Mutations in a nanobody designed against a CdiI immunity protein

The target was a CdiI immunity protein domain-containing protein from Bacteroidota, possibly a single domain of it.

Target sequence: MKLSEKYPEEYFNHWIAMFCANNSEFNNDAIIEQIEMYKSFEGEEEFSELKAELNSIIENDDLDKFIEIGKNFGWKEIKTDDLINMTQIIRKE

Starting nanobody, numbered sequentially along the chain: DVQLVESGGGLVQPGGSLRLSCAASESIAGINTMAWYRQGPGEQRELVAVINSGGKILYADSVKGRFTISRDNAKNMVYLLMSNLRPEDTAVYYCNRKTRGPWGQGTQVTVSS

Folding the sequences together gives this model.
């Protein structure tokens, strides 16, 4: 199945790809620093779309789908707790 | 949507260099983020380098100091200059606008002694 047919919104994919390129752990400090880098690189509008996508994932209980997407982009293991923690931190910004 | 075609891959010895090219079917001047990804045998696809319209660049830690991404908006091209290649760099390399599908065929880079 093509990615575009399964994932019409791909903000999380880009976030995970950038995060995993330079980080080996999902700690709070790394997430906060990544938010500032992401805003600087992509802009505030793209960050707002990322937040909206993550909120939708949580509301629709789609975590397993987005964990599987993250694993496709070079991160060997993303746990549900990691995604929840990331989302909480991203939403505060 | 913009079609992206990768080329320039090949077989090289460790320590060698290659320049990959990504040709776009339309102007890239209005596209903010352009990126290179790679996928090795049995591996997941990983980000290699990203360049935005303002010229900001991000490299994966695994390639910092060895790879250089650039873009030429006038030619609708994105490049990846790879130096000091290692067997671990063996992969199919893909160009994309972030992670938007569909992905192209990629270009194979094989680093072998």
């Amino acid at each position: 199945m093509k990615l575009s047919e399964k994932y019409p919104e791909e903000y999380f994919n880009h976030w995970i790809a950038m995060f995993c390129a330079n980080n080996s752990e999902f700690n709070n400090d790394a997430i906060i620093e990544q938010i500032e880098m992401y805003k600087s690189f992509e802009g505030e509008e793209e960050f707002s779309e990322l937040k909206a996508e993550l909120n939708s994932i949580i509301e629709n209980d789609d975590l397993d789908k987005f964990i599987e997407i993250g694993k496709n982009f070079g991160w060997k293991e993303i746990k549900t707790d990691d995604l929840i923690n990331m989302t909480q931190i991203i939403r505060k910004e | 949507d913009v079609q992206l075609v990768e080329s320039g891959g090949g077989l090289v010895q460790p320590g060698g260099s290659l320049r990959l090219s990504c040709a776009a079917s339309e102007s890239i001047a209005g596209i903010n983020t352009m990126a290179w990804y790679r996928q090795g045998p049995g591996e997941q696809r990983e980000l290699v380098a990203v360049i935005n319209s303002g010229g900001k660049i991000l490299y994966a830690d695994s390639v910092k100091g060895r790879f250089t991404i650039s873009r030429d908006n006038a030619k609708n091209m994105v490049y990846l200059l790879m130096s000091n290649l290692r067997p671990e760099d063996t992969a199919v390399y893909y160009c994309n606008r972030k992670t938007r599908g569909p992905w192209g065929q990629g270009t194979q880079v094989t680093v072998s002694s």

All structures and binding effects here were computed, and only experiments could confirm them.

The first mutant, N52L/K56R/R100S, was predicted to bind far worse than the starting design, which remained the reference. In the binder's CDR2, N52 had hydrogen-bonded to the backbone of target F41 and K56 to target S40, and both had rested against F41. R100 in CDR3 had only grazed target E10. The mutant could not be placed reliably on the target. Leucine cannot make asparagine's side-chain hydrogen bond, a plausible cost, although the mutations were not tested separately.

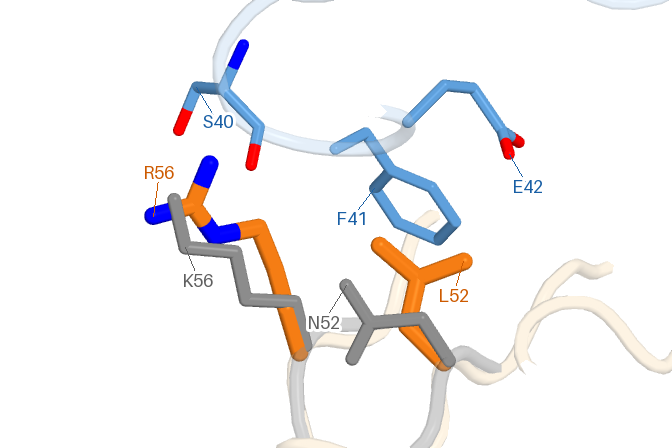
K56R and N52L, overlaid on the reference pose near target S40, F41 and E42, with old side chains in gray, new ones in orange and target residues in blue. Throughout, dashed lines are the polar contacts of just the one model drawn; the text counts only contacts that most of the models share.

Y59Q in CDR2 was predicted to be harmless, with about the same binding, and was not kept. The tyrosine had hydrogen-bonded to target N22 through its backbone, whereas the glutamine only brushed that residue. The aromatic ring therefore seemed dispensable.

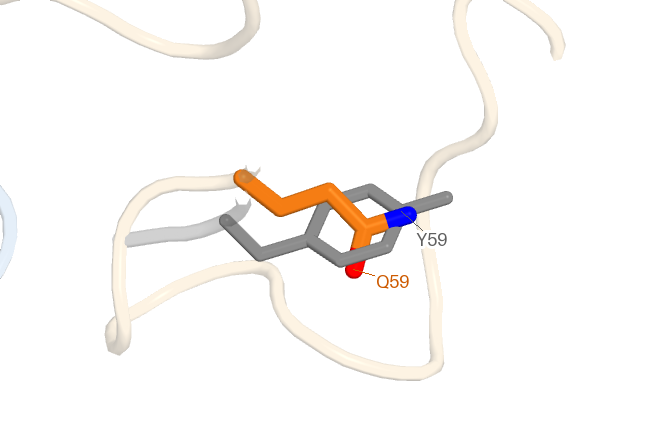
Y59Q, with no target residue near enough to be drawn.

V50P/R100G was more likely to bind, by the model, and became the reference. Proline preserved valine's nonpolar contact between CDR2 and target F41, while position 100 exchanged a faint contact with target E10 for one with Y7. Binder D1 and V2 gained hydrogen bonds to the backbone of target M1, and V2 settled against target L3, but binder L47, A60 and D61 lost contacts with target A21. Altered loop geometry may have shifted the fit, though neither mutation could be credited alone.

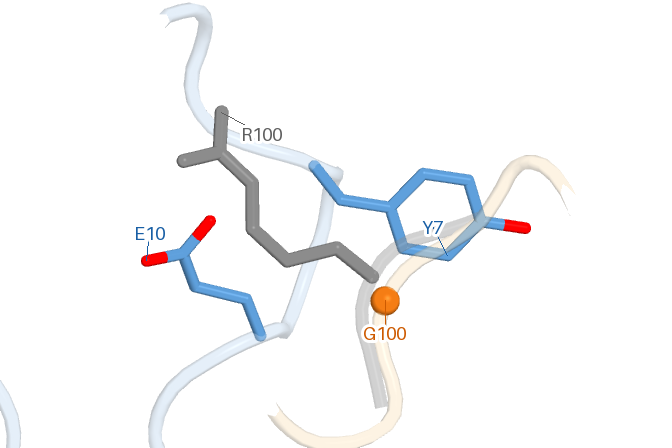
R100G beside target Y7 and E10.

For L58R/G100S, the model predicted far worse binding. L58 in CDR2 had lain against target M37 and F41, G100 had been at the fringe of target Y7, and the mutant had no dependable bound structure. Either the charge beside a nonpolar patch or the loss of glycine's flexibility could have been responsible. Serine at position 100 had also been present in the first mutant.

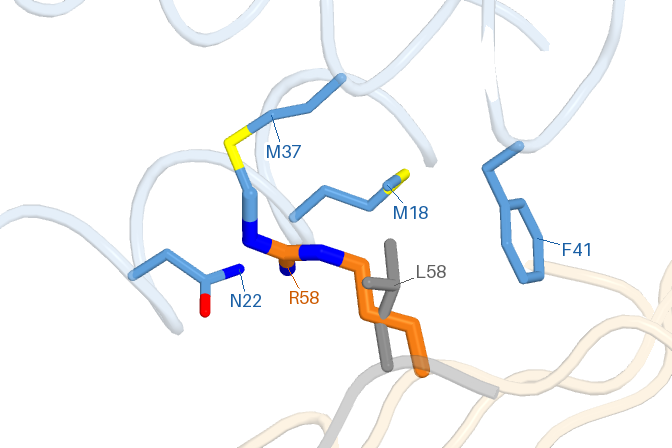
L58R among target M18, N22, M37 and F41.

P50G was predicted to be harmful. Proline had pressed against target F41, which glycine scarcely reached. Binder D1 and V2 lost their contacts with target M1 and L3, and gains elsewhere, including a salt bridge from D1 to target K6, did not compensate. Because valine and proline had both met F41, position 50 appeared to need a nonpolar side chain to cover the ring.

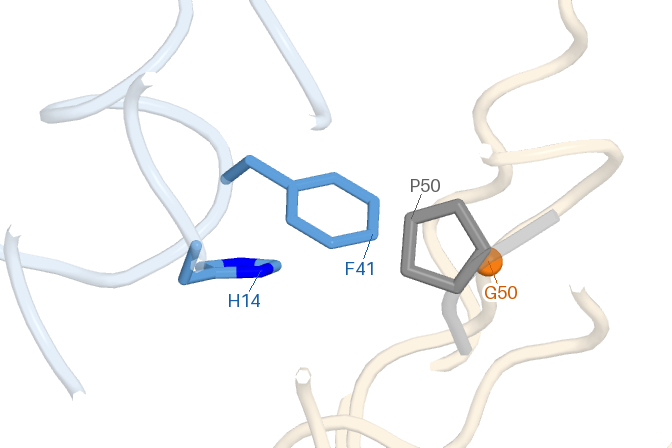
P50G near target H14 and F41.

The S27G/N52K/Y59H mutant was far less likely to bind, by the model, and no reliable complex emerged. S27 in CDR1 and Y59 had made only marginal contacts, with target L3 and N22 respectively. N52 was the likelier source of the loss, since a long, charged lysine might not reproduce its short hydrogen bond to the backbone of target F41.

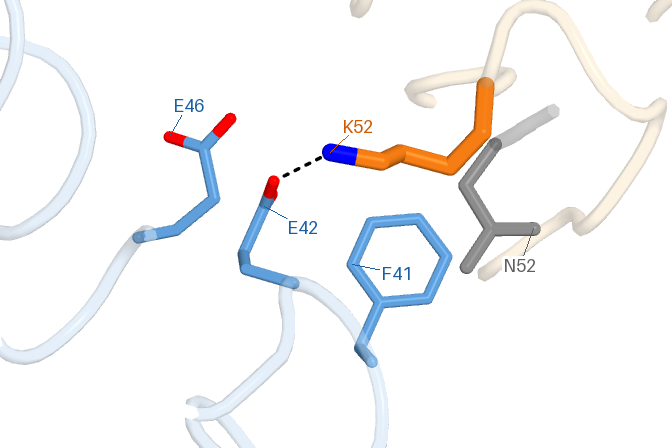
N52K near target F41, E42 and E46.

E26D/I51L/I57N was predicted to bind far worse. E26 in CDR1 had leaned on target K2 and hydrogen-bonded to the backbone of target L3, whereas the shorter aspartate held no stable contact. Binder R97 also lost its bond to L3. Positions 51 and 57 in CDR2 stayed peripheral to target F41. A looser hold on the target's N-terminus may have mattered, as may changes within CDR2 that the contacts did not reveal.

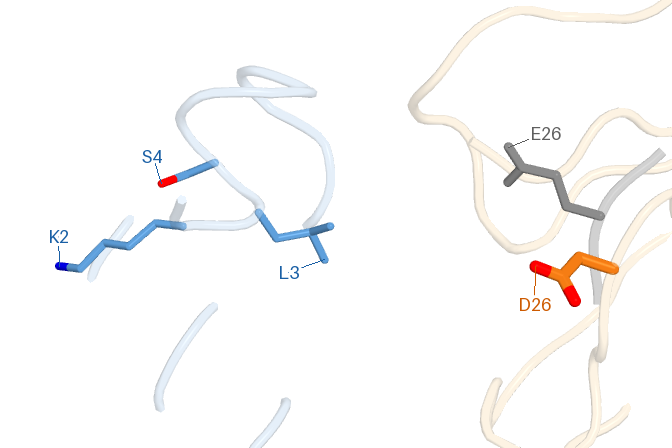
E26D beside target K2, L3 and S4.

I51L/K98S/P102R was predicted to be very harmful. K98 in CDR3 had formed salt bridges with target E10 and E46 and rested on target H14, while I51 had contributed little contact and P102 nothing steady. The mutant's binding mode was unresolved. Serine lacks the reach and charge to pair with those glutamates, but I51L, shared with the preceding mutant, could also have contributed.

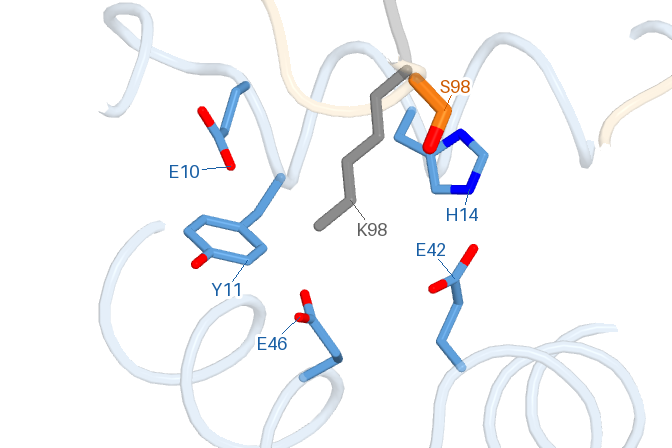
K98S, overlaid on the reference pose near target E10, Y11, H14, E42 and E46.

With N32Q/I51R/N52Y, predicted binding was much worse, and the model found no convincing placement. N32 in CDR1 had hydrogen-bonded to target E42 and N52 to the backbone of target F41, which I51 had only skimmed. Larger side chains may have crowded this region or misaligned its hydrogen bonds.

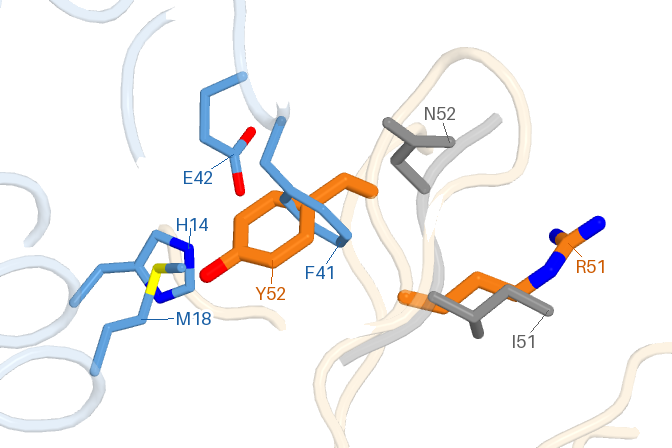
N52Y and I51R, overlaid on the reference pose near target H14, M18, F41 and E42.

I28Y/I57M/G100I was less likely to bind, by the model. Position 28 in CDR1 lost its light contact with target L3, M57 remained marginal to target F41, and I100 only brushed target Y7 and E10. As with P50G, binder D1 and V2 released target M1 and L3, and D1 paired with target K6. The added bulk thus brought no firm packing, although the responsible mutation was unclear.

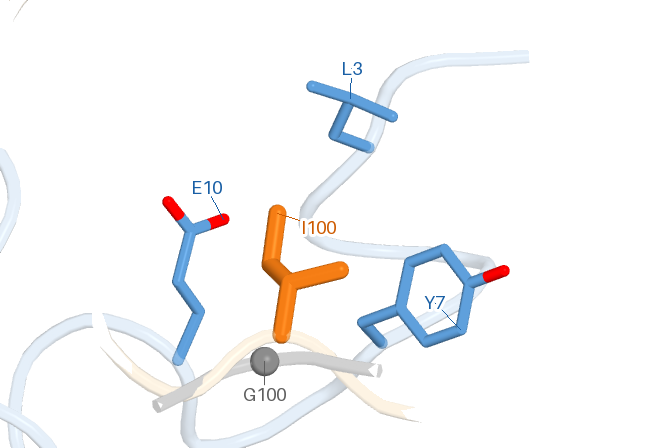
G100I near target L3, Y7 and E10.

L58R/Y59Q/T99S was predicted to bind better and became the reference. R58 maintained leucine's contacts with target M37 and F41, presumably through its aliphatic stem, and the Q59 backbone hydrogen-bonded to target N22. In CDR3, S99 stayed against target N13 and F73 but lacked threonine's bond to the backbone of target H14. Binder L47 and A60 regained target A21 and E26 met target L3, while K56 lost a bond to the backbone of target S40. No single mutation could be credited, but arginine was evidently tolerated at position 58, casting suspicion on serine in L58R/G100S.

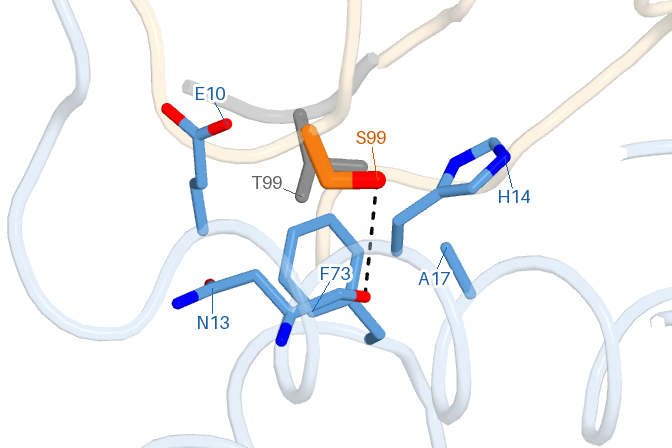
T99S among target E10, N13, H14, A17 and F73.

The model predicted T33I/Q59H to be strongly harmful and gave it no trustworthy bound structure. T33 in CDR1 had hydrogen-bonded to target E42, and isoleucine has no hydroxyl to offer that glutamate. Q59 had bonded to target N22 through its backbone, which histidine could in principle also do. T33I was therefore the more apparent liability, though it was not isolated.

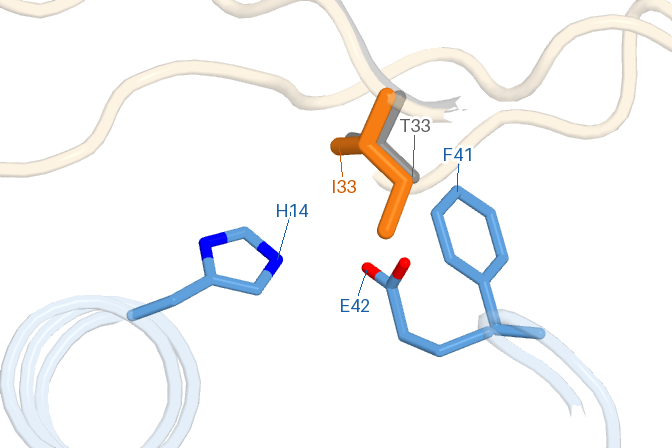
T33I, overlaid on the reference pose near target H14, F41 and E42.

T33Q/N52Y/R97Y was predicted to bind far worse. R97 in CDR3 had formed a salt bridge with target E10, lain against target L3 and hydrogen-bonded to its backbone. T33 and N52 had bonded to target E42 and F41. With the positive charge removed and both small polar residues enlarged, several anchors were probably disturbed together, and the complex could not be modelled reliably.

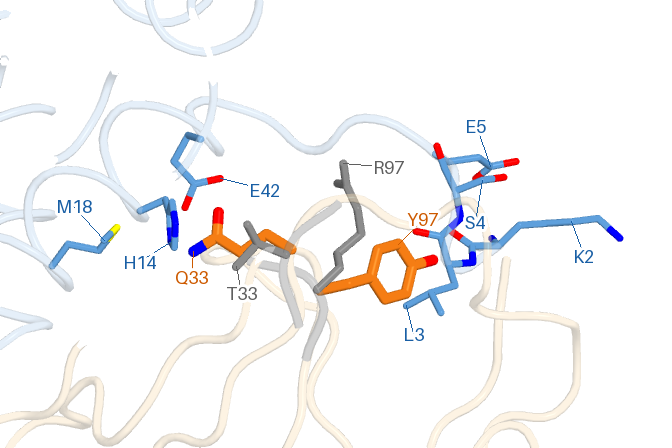
R97Y and T33Q, overlaid on the reference pose near target K2, L3, S4, E5, H14, M18 and E42.

K98R was predicted to be helpful and was carried into the reference. Lysine's salt bridges with target E10 and E46 and its contact with target H14 gave way to arginine lying against target Y7 and E10. Binder S99 gained hydrogen bonds to target E10 and H14, and D1 gained one to target Y7, while D1 and V2 lost contacts with target M1 and K2. The broad guanidinium group may have seated CDR3 more favorably, even without those salt bridges.

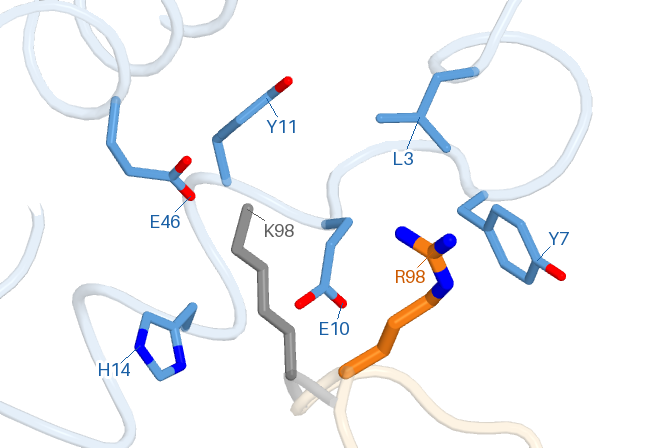
K98R among target L3, Y7, E10, Y11, H14 and E46.

N52T/R98A/S99F was much less likely to bind, by the model, which left its position on the target uncertain. Alanine could hardly replace R98 against target Y7 and E10, and phenylalanine put a large ring where S99 had hydrogen-bonded to target H14. Threonine may also have been too short to preserve the bond from N52 to target F41. These possible costs could not be separated.

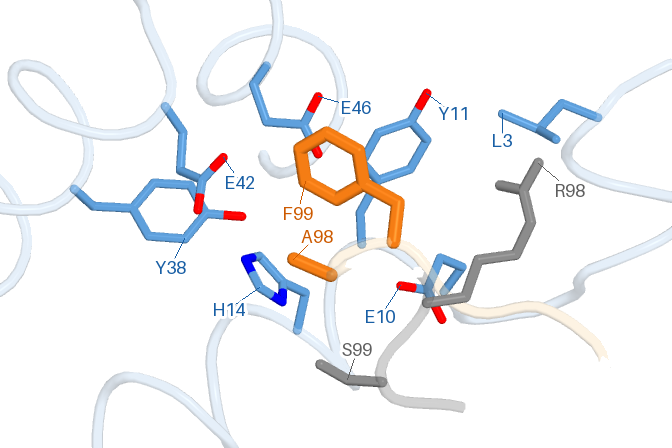
S99F and R98A, overlaid on the reference pose near target L3, E10, Y11, H14, Y38, E42 and E46.

R98I alone was predicted to be very harmful. The arginine had rested on target Y7 and E10, and with isoleucine no credible complex was obtained. Since both lysine and arginine had supported a modelled interface, this acidic part of the target appeared to favor a long, positive side chain over a branched hydrophobic one.

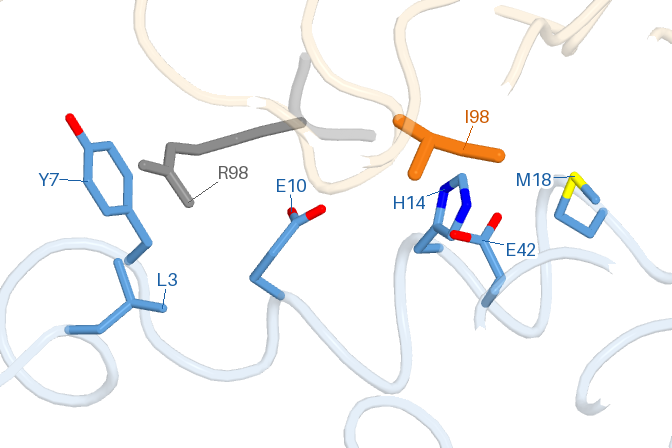
R98I, overlaid on the reference pose near target L3, Y7, E10, H14, M18 and E42.

For P50V/R98E/S99P, predicted binding was far worse, again without a reliable bound structure. P50 had contacted target M18 and F41, but valine had been tolerated there in the starting design, so the CDR3 mutations were more suspect. Glutamate replacing R98 could repel target E10, and proline lacks both the backbone NH and the hydroxyl available to S99 for bonding to target E10 and H14.

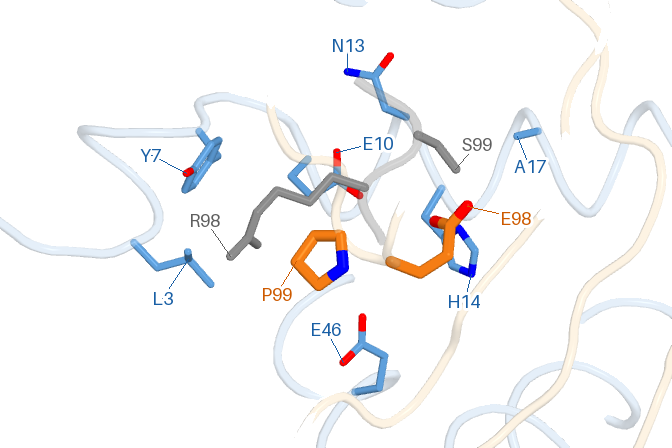
S99P and R98E, overlaid on the reference pose near target L3, Y7, E10, N13, H14, A17 and E46.

The best design carried V50P/L58R/Y59Q/K98R/T99S/R100G. It was predicted to bind far better than the starting nanobody, with a confidently modelled interface.

Final sequence: DVQLVESGGGLVQPGGSLRLSCAASESIAGINTMAWYRQGPGEQRELVAPINSGGKIRQADSVKGRFTISRDNAKNMVYLLMSNLRPEDTAVYYCNRRSGGPWGQGTQVTVSS

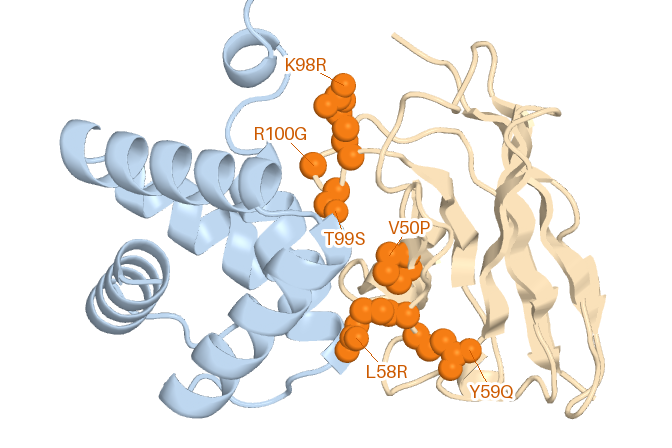
The final complex, with the target in pale blue, the binder in pale orange and side chains that differ from the start as orange spheres.

Overall, the predictions favored covering target M18, M37 and F41 with nonpolar surface, supplied by binder L47, P50 and the stem of R58. They favored short polar residues at binder positions 32, 33 and 52 for hydrogen bonds to target E42 and the F41 backbone, with K56 reaching target S40 and binder positions 59 to 61 meeting target A21 and N22. Facing target Y7, E10 and H14, the preferred CDR3 had arginine at 98, a small hydroxyl side chain at 99 and glycine at 100. The clearest mutations to avoid, each tested alone, were glycine at 50 and isoleucine at 98. Evidence from combined mutations also argued, less directly, against replacing E26, T33, N52 or R97, removing the positive charge at 98, or placing phenylalanine or proline at 99 or serine at 100.